# Side-chain changes in an antibody Fv directed at an archaeal histone

The target was an archaeal histone with the sequence: MVELPIAAVDRIIRKAGGQRVSENAAEELAEILEEKGLEIASEAAELSEHAGRKTVRDEDIRLADRRK

The starting antibody Fv comprised these heavy and light variable domains: VH: QVQLQQSGAELMKPGASVKISCKATGYTFTRRDMAWVKQRPGHGLEWIGEIDPSDGYTNYNEKFKGKATFTADTSSNTAYMQLSSLTSEDSAVYYCARLSPSRRYFAYWGQGTTLTVSS VL: DIQMTQTTSSLSASLGDRVTISCRASQDISKYLNWYQQKPDGTVKLLIYYARILASGVPSRFSGSGSGTDYSLTISNLEQEDIATYFCQQRSGYTVTFGGGTKLEIK

Folding the sequences together gives this model.
Amino acid sequence: MVELPIAAVDRIIRKAGGQRVSENAAEELAEILEEKGLEIASEAAELSEHAGRKTVRDEDIRLADRRK
Amino acid sequence: QVQLQQSGAELMKPGASVKISCKATGYTFTRRDMAWVKQRPGHGLEWIGEIDPSDGYTNYNEKFKGKATFTADTSSNTAYMQLSSLTSEDSAVYYCARLSPSRRYFAYWGQGTTLTVSS
Amino acid sequence: DIQMTQTTSSLSASLGDRVTISCRASQDISKYLNWYQQKPDGTVKLLIYYARILASGVPSRFSGSGSGTDYSLTISNLEQEDIATYFCQQRSGYTVTFGGGTKLEIK
Repeated sequence: MVELPIAAVDRIIRKAGGQRVSENAAEELAEILEEKGLEIASEAAELSEHAGRKTVRDEDIRLADRRK
Repeated sequence: QVQLQQSGAELMKPGASVKISCKATGYTFTRRDMAWVKQRPGHGLEWIGEIDPSDGYTNYNEKFKGKATFTADTSSNTAYMQLSSLTSEDSAVYYCARLSPSRRYFAYWGQGTTLTVSS
Repeated sequence: DIQMTQTTSSLSASLGDRVTISCRASQDISKYLNWYQQKPDGTVKLLIYYARILASGVPSRFSGSGSGTDYSLTISNLEQEDIATYFCQQRSGYTVTFGGGTKLEIK
């Protein structure tokens, strides 16, 4: 089961030009996005810890994403 | 719930071939690759390769090319590994394991199939 | 191929202990390092992927750390059910390789 709302992922596919979106397509993209998102968030969490912080900030996400 | 059910133990003679099955339930079979892993006592775990059930594309560890052949039957949601020209070196437990979307880790494992090759 | 080394092949610990299992790669694997638990009956499950992300349903007493070539699995507050062999595995590229395993026993 995915954490991302399927409807939100469906809207992403439609924005990219998908005229019709199967529920299975949105579920598949949601799973891919969650896995990638967890990798970025894990990197960002380490960056915040290294900086002596308990809060992950947008700069940690941006740096984590840049390195990927 | 994802479940991978493998066929039962096999006792084989040198030179024969064997086909091990892995029936998948709890997910859409064609959406994820199925991998195969060998475990011999004292030799740890060895990745044999994987198959994409959607189109039959295979990726083999070079060590097992010519030894292992993967197929998948989408009508029965079953992956197969055939091992040819069996020797005592093929005696092992064989696992099927479902790869993650990124194909970087084995998210679910079958119960294992013991193969014994003896004269 | 990238060799994965678990230098400790077996270890013994007491209930409630904190244990750490090490895994070293022959080259940088960019945190594409996963941990598996194999119970004595042969059942295998994923514990940790991407060095530190806990798989679903895995107790929080399991944790992973590391980067580059050096990685570890830590089990805090050791329980009887943790008797198992623990394997690391990498896939930073095309091929998959496993560590040799660390067998954990409770004294």

Residues are numbered sequentially along each chain. All structures and binding outcomes were predicted by computation, and none was measured.

The site was a largely helical, acidic surface, with glutamates running from target Glu27 to Glu49 and the nonpolar Ile32 and Leu38 among them. In the starting model, heavy Arg31 and Arg32 formed salt bridges at one end, and light Lys31 and Arg52 at the other. Between them, heavy CDR3 met target Glu35, light Tyr32 and Tyr50 met target Glu39, and light Ile53 rested against target Leu38 and Ser42. Each trial was made from, and compared with, the best design so far, termed the parent sequence.

## Trial 1

In silico, changing heavy Arg31 to Ser and light Tyr50 to Trp lowered affinity sharply. The CDR1 arginine had formed salt bridges with target Glu27, Glu28 and Glu31, while the CDR2 tyrosine had lain against target Glu39. The variant could not be placed reliably on the histone. Lost charge pairing or the bulkier ring could have been responsible, and neither change was kept.

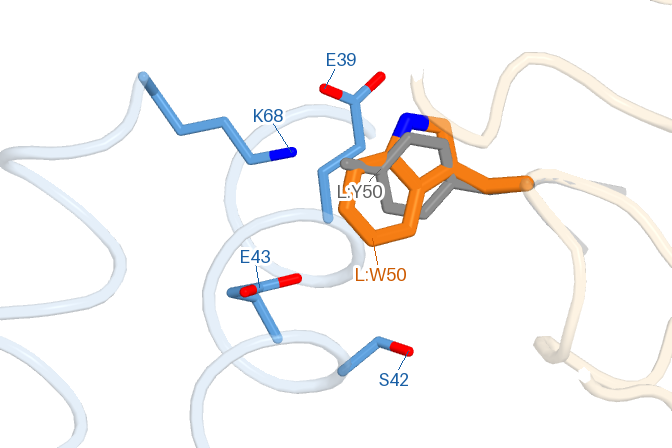
Light Tyr50 (gray) to Trp (orange), with target Glu39, Ser42, Glu43 and Lys68 in blue. Each close-up shows one of several predicted models, with close polar atoms joined by dashes; a bond that most other predictions lack is treated as absent in the text.

## Trial 2

Changing heavy Ser102 to Val and light Tyr49 to Phe was predicted to strengthen binding. Valine gave up the serine's side-chain hydrogen bond to target Glu35, kept the backbone bond, and packed against target Ile32, Glu35 and Lys36. In the light framework, Phe49 settled onto target Leu38, which the tyrosine had only grazed. Heavy Pro101 also gained packing against target Glu31 and Ile32, as did light Tyr32 against target Glu39. Better coverage of the site's nonpolar patches probably helped, although the changes were not tested separately. Both were carried forward.

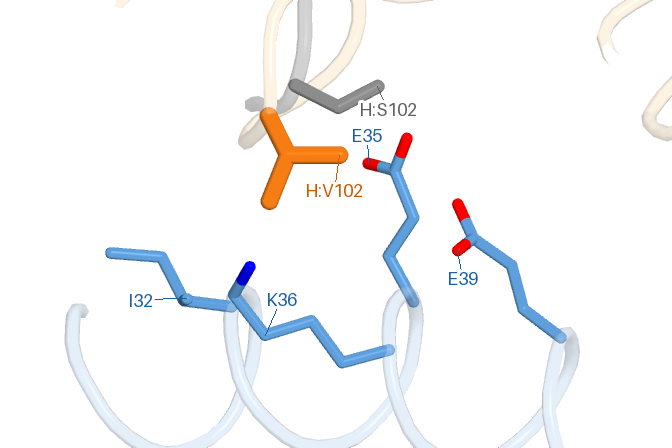
Heavy Ser102 to Val, with target Ile32, Glu35, Lys36 and Glu39.

## Trial 3

Changing light Arg52 to Ser seemed to hurt predicted binding severely. This CDR2 arginine had hydrogen-bonded to the backbone of target Ser42, lain along Glu46 and paired with Glu49. Serine is uncharged and probably too short to span these residues, and no dependable binding mode emerged. The arginine stayed.

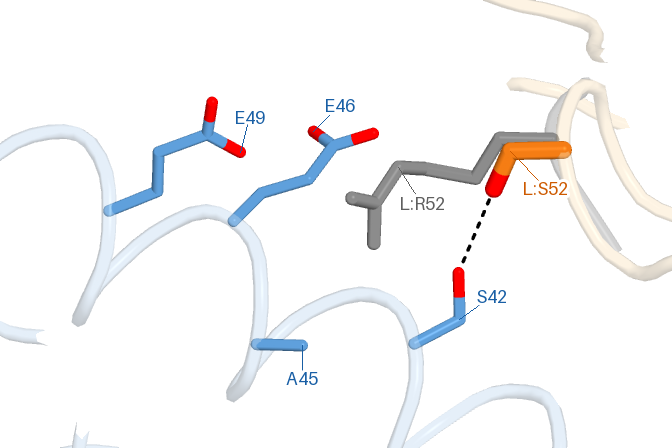
Light Arg52 to Ser, with target Ser42, Ala45, Glu46 and Glu49.

## Trial 4

With light Tyr94 changed to Asn, modelled binding appeared enhanced. Neither residue at this CDR3 position made a persistent contact with the histone, so the contacts did not explain the gain. Light Asn94 joined the parent sequence.

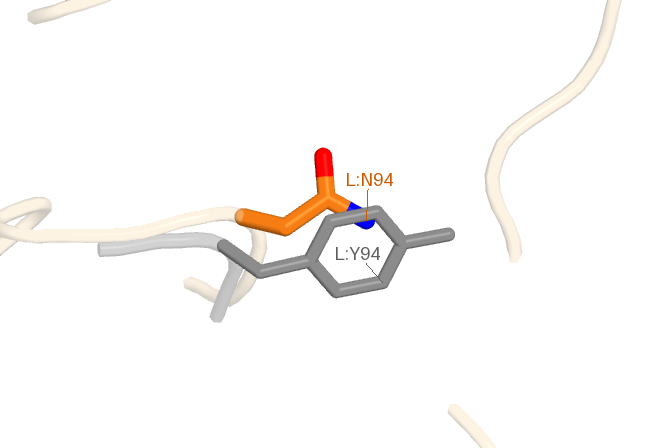
Light Tyr94 to Asn, with no target residue near enough to be drawn.

## Trial 5

Against the parent sequence, the heavy Arg31 to Asn variant was computed to bind far more weakly. Arginine had packed against target Glu27 and Glu28 and formed salt bridges with them and Glu31, whereas asparagine merely brushed Glu28. A short, neutral amide was apparently a poor substitute for a long cation beside this acidic cluster, and it was discarded.

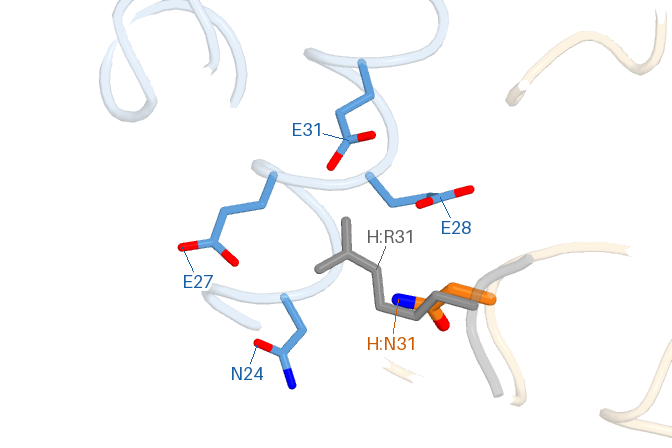
Heavy Arg31 to Asn, with target Asn24, Glu27, Glu28 and Glu31.

## Trial 6

Introducing heavy Arg31 to Tyr, heavy Pro101 to Gly and light Tyr32 to Leu produced a large decline in predicted binding. The changes removed the arginine's charge, the proline ring that had rested on target Glu31 and Ile32, and the tyrosine hydroxyl that had bonded to target Glu39 and Lys68. Glycine may also have loosened heavy CDR3. The modelled complex was too uncertain to reveal new contacts, and all three changes were dropped.

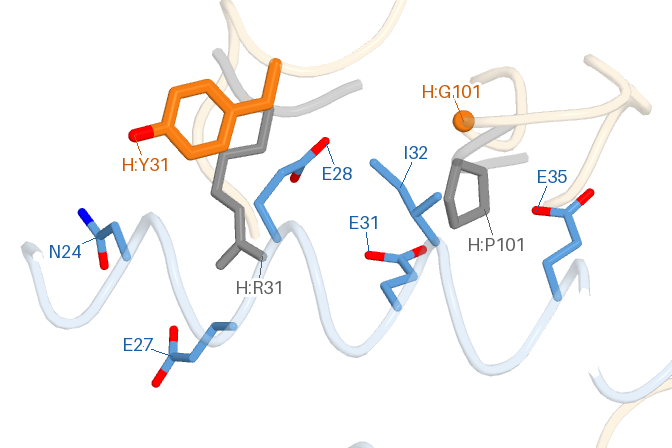
Heavy Arg31 to Tyr and Pro101 to Gly, with target Asn24, Glu27, Glu28, Glu31, Ile32 and Glu35.

## Trial 7

The computed affinity of the heavy Ser100 to Arg variant fell far below that of the parent sequence. Arginine replaced the serine's hydrogen bond to target Glu35 with packing and a salt bridge, and heavy Pro101 also came against that glutamate. However, heavy Val102 lost its packing on target Ile32, and light Tyr32 its packing on target Glu39. The larger side chain may have displaced its neighbours at a cost that charge pairing could not repay. Serine was retained.

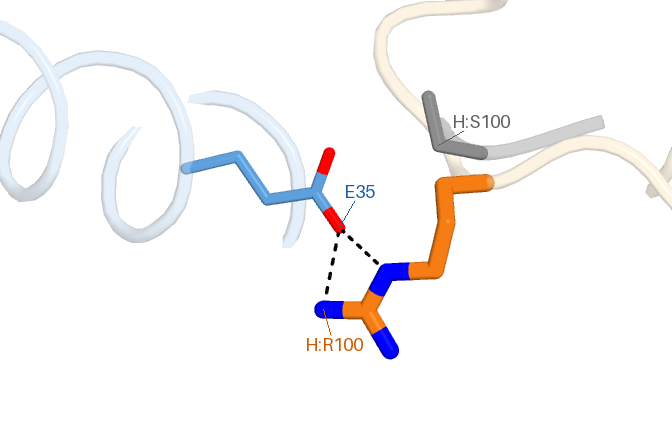
Heavy Ser100 to Arg, with target Glu35.

## Trial 8

Changing light Arg52 to Lys was predicted to weaken binding. Lysine still lay along target Glu46 and now formed a salt bridge with it, but the links to target Glu49 and the Ser42 backbone disappeared. The penalty was smaller than with serine, suggesting that length and charge supplied part of the benefit and arginine's branched guanidinium group the rest. The change was not kept.

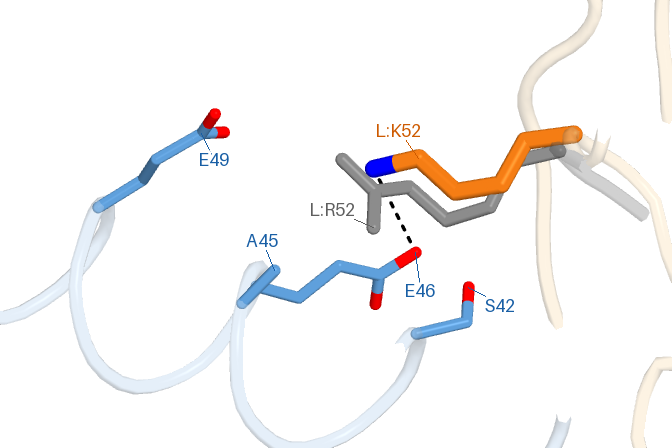
Light Arg52 to Lys, with target Ser42, Ala45, Glu46 and Glu49.

## Trial 9

Together, heavy Ser100 to Thr, light Tyr32 to Phe and light Tyr50 to Phe seemed to hurt modelled binding greatly. Threonine preserved the hydrogen bond to target Glu35, and both rings still packed against target Glu39, with light Phe50 touching target Ser42 instead of Glu43. Gone were the hydrogen bonds from light Tyr32 to target Glu39 and Lys68, and from light Tyr50 to target Glu43 and Lys68. The missing hydroxyls offered a likely explanation, though a cost from threonine could not be excluded. The set was rejected.

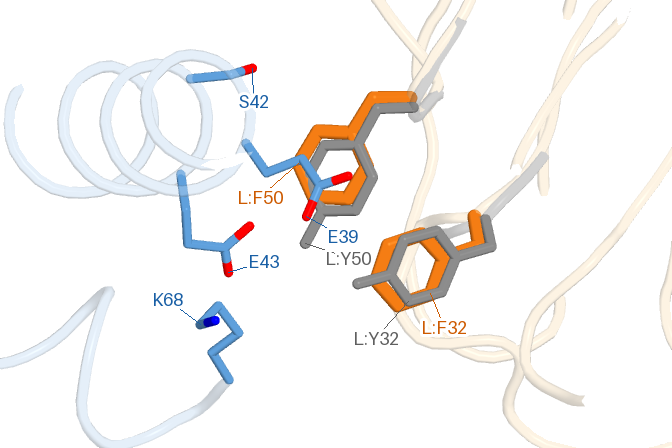
Light Tyr50 to Phe and Tyr32 to Phe, with target Glu39, Ser42, Glu43 and Lys68.

## Trial 10

In the presence of heavy Arg31 to His and heavy Pro101 to Trp, predicted binding appeared much diminished. Histidine, mostly neutral at physiological pH, was unlikely to reproduce the arginine's salt bridges, and tryptophan may have been too large for the proline's place against target Glu31 and Ile32. No trustworthy arrangement of the complex was obtained to check either idea, and the parent sequence stood.

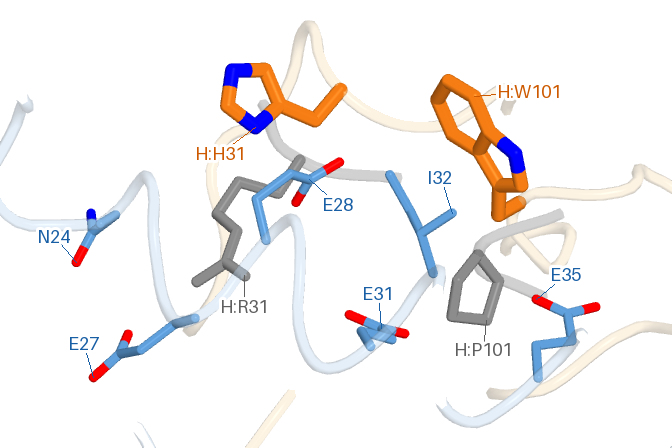
Heavy Arg31 to His and Pro101 to Trp, with target Asn24, Glu27, Glu28, Glu31, Ile32 and Glu35.

## Trial 11

Compared with the parent sequence, heavy Pro101 to Val with light Arg52 to Lys gave weaker predicted binding. Valine kept the proline's packing and extended it to target Glu35, but heavy Val102 lost its backbone hydrogen bond to that glutamate, perhaps because proline had shaped the loop. Lysine again paired with target Glu46 at the expense of Glu49 and Ser42. Because lysine alone had already been unfavorable, the valine's own effect remained unclear. Neither was retained.

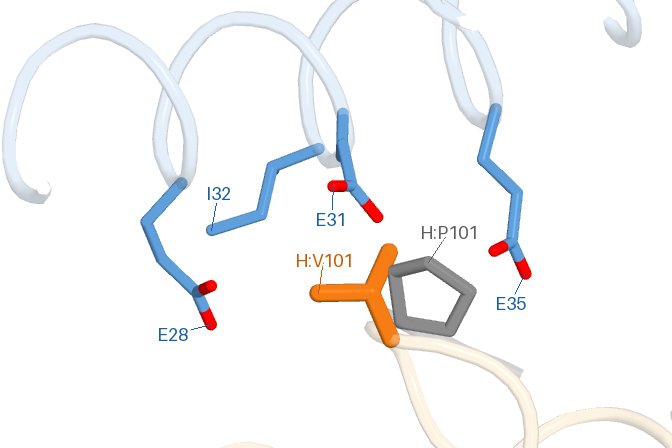
Heavy Pro101 to Val, with target Glu28, Glu31, Ile32 and Glu35.

## Trial 12

Introducing heavy Val102 to Ser and heavy Tyr105 to Phe brought no appreciable shift in predicted binding. Serine regained its side-chain hydrogen bond to target Glu35 but surrendered the valine's packing, while phenylalanine packed against Glu35, which the tyrosine had scarcely reached. Heavy Ser100 lost its bond to target Glu35, and light Tyr32 lost contact with target Glu39. Gains and losses may have cancelled, and the parent sequence was left unchanged.

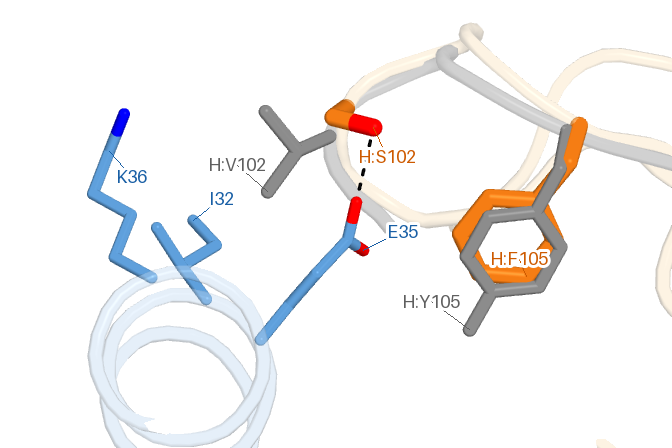
Heavy Val102 to Ser and Tyr105 to Phe, with target Ile32, Glu35 and Lys36.

## Trial 13

In silico, changing heavy Arg32 to Tyr, Ser100 to Gly and Val102 to Ala reduced affinity steeply. The arginine had paired with target Glu28 and Glu31, the serine had bonded to target Glu35, and the valine had covered target Ile32, Glu35 and Lys36. Removing charge, a hydroxyl and nonpolar bulk together left no well-defined complex, and the loss could not be assigned to any one change. None was adopted.

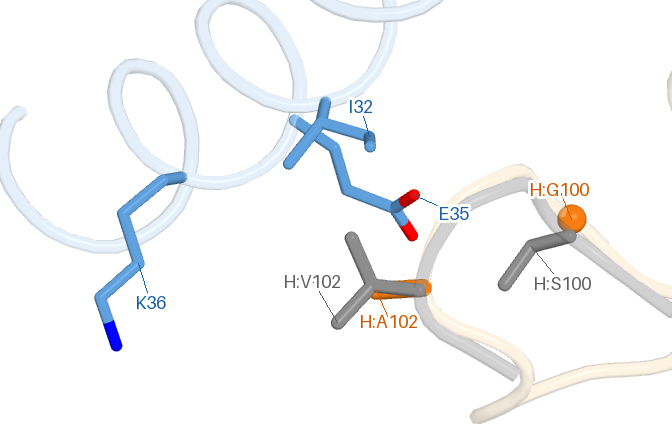
Heavy Val102 to Ala and Ser100 to Gly, with target Ile32, Glu35 and Lys36.

## Trial 14

On its own, heavy Arg31 to His was predicted to weaken binding. Histidine packed against target Asn24 and made none of the arginine's salt bridges to target Glu27, Glu28 and Glu31. That packing may explain why it fared less badly than asparagine, but both results pointed to a need for positive charge here. Arginine remained.

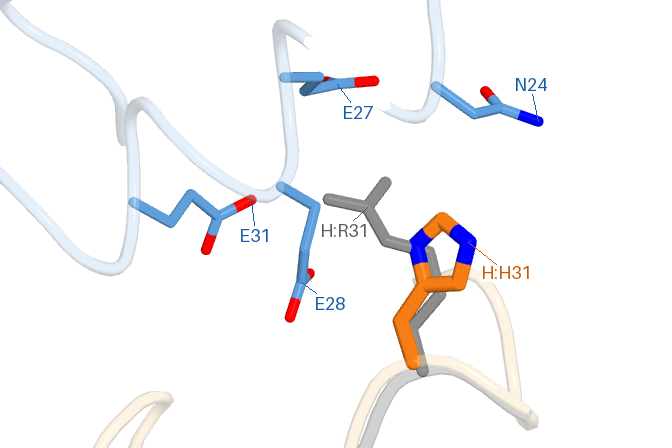
Heavy Arg31 to His, with target Asn24, Glu27, Glu28 and Glu31.

## Trial 15

The combination of heavy Asp33 to Asn, heavy Tyr105 to Phe and light Val96 to Ala seemed to help predicted binding. Phenylalanine again turned a glancing contact with target Glu35 into packing. The other two positions had no lasting contact with the histone before or after, although neutralizing the aspartate may have eased longer-range repulsion from the acidic surface. Their individual contributions were not resolved, and all three changes entered the parent sequence.

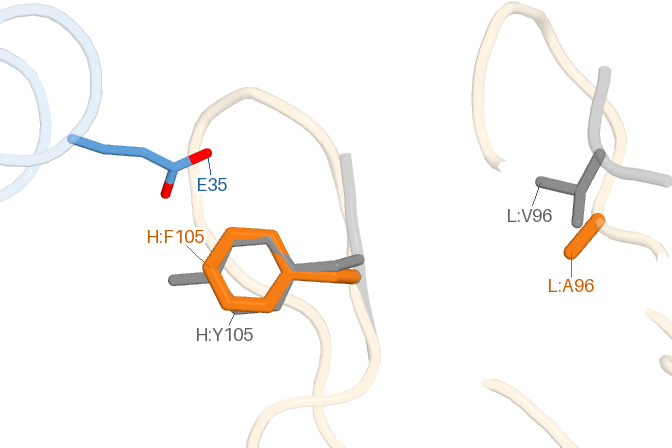
Heavy Tyr105 to Phe and light Val96 to Ala, with target Glu35.

## Trial 16

With heavy Val102 changed to Pro, modelled binding appeared greatly diminished. Valine had combined packing on target Ile32, Glu35 and Lys36 with a backbone hydrogen bond to Glu35, a bond that serine had also made. Proline lacks an amide hydrogen and restricts the backbone, so it may have broken that bond or distorted the loop. The variant found no convincing position on the target and was set aside.

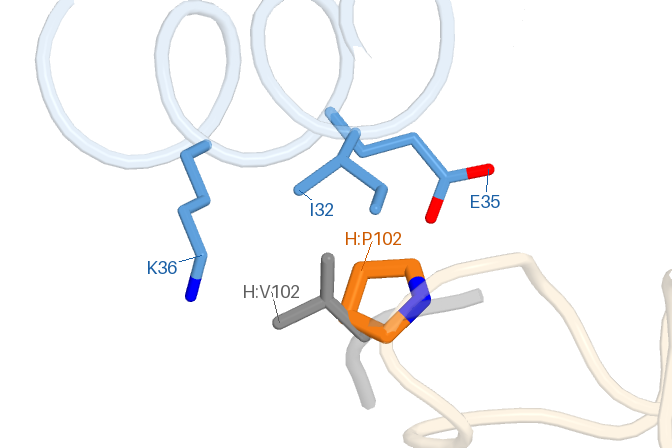
Heavy Val102 to Pro, with target Ile32, Glu35 and Lys36.

## Trial 17

Relative to the parent sequence, light Tyr50 to Arg gave weaker computed binding. Arginine stayed against target Glu39 but formed no salt bridge, and it lost the tyrosine's packing on target Glu43 and hydrogen bonds to Glu43 and Lys68. Light Lys31 also ceased to pack on target Glu43. A neutral hydroxyl on a rigid ring probably suited this meeting of opposite charges better than a flexible cation did. Tyrosine was kept.

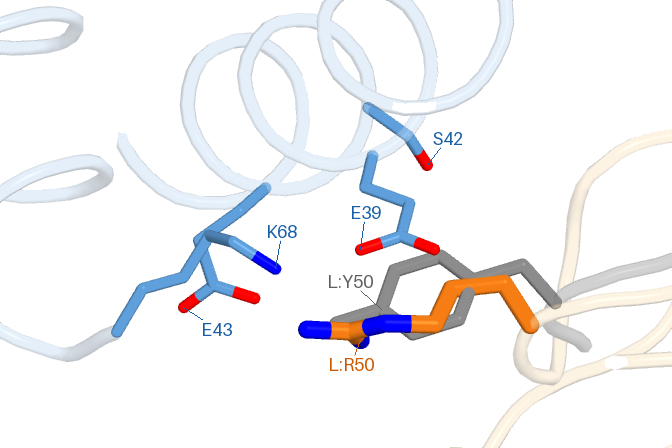
Light Tyr50 to Arg, with target Glu39, Ser42, Glu43 and Lys68.

## The resulting design and the target's preferences

The best design came from trial 15 and was predicted to bind far better than the starting Fv. It carried heavy Asp33 to Asn, Ser102 to Val and Tyr105 to Phe, together with light Tyr49 to Phe, Tyr94 to Asn and Val96 to Ala.

Its sequence was: VH: QVQLQQSGAELMKPGASVKISCKATGYTFTRRNMAWVKQRPGHGLEWIGEIDPSDGYTNYNEKFKGKATFTADTSSNTAYMQLSSLTSEDSAVYYCARLSPVRRFFAYWGQGTTLTVSS VL: DIQMTQTTSSLSASLGDRVTISCRASQDISKYLNWYQQKPDGTVKLLIFYARILASGVPSRFSGSGSGTDYSLTISNLEQEDIATYFCQQRSGNTATFGGGTKLEIK

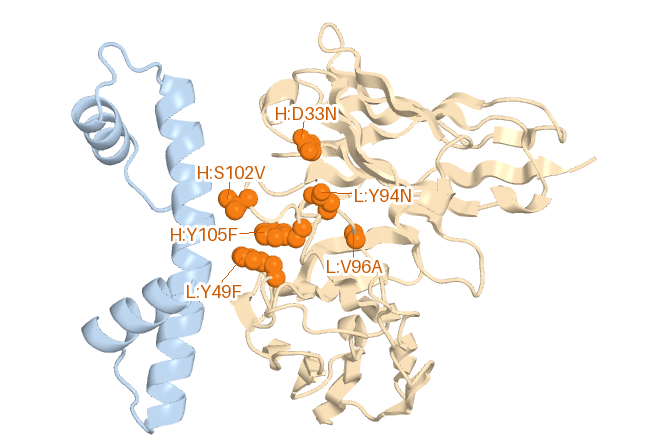
The final complex, with the target in pale blue, the binder in pale orange and side chains that differ from the start as orange spheres.

In this confidently modelled interface, the predictions favored long, positive side chains at both ends of the site. Heavy Arg31 and Arg32 faced the cluster of target Glu27, Glu28 and Glu31, while light Lys31 and Arg52 faced target Glu43, Glu46 and Glu49. Arginine outperformed every alternative tried at heavy position 31 and light position 52.

In the middle, they favored a close fit around target Glu35, with a small hydrogen-bonding residue at heavy position 100, nonpolar packing from heavy Pro101, Val102 and Phe105, and a backbone bond from Val102. Heavy Arg103, which was never varied, paired with target Glu39 despite lying near target Lys68. Light Phe49 and Ile53 covered target Leu38, and light Tyr32 and Tyr50 offered hydroxyls to target Lys68, the latter also to Glu43.

The predictions argued against shortening or neutralizing the outer arginines, placing proline at heavy position 102 and, on the evidence of combined changes, stripping the hydroxyls from light Tyr32 and Tyr50. They also disfavored adding arginine at heavy position 100 or light position 50, where fit appeared to matter more than extra positive charge, even on so acidic a surface.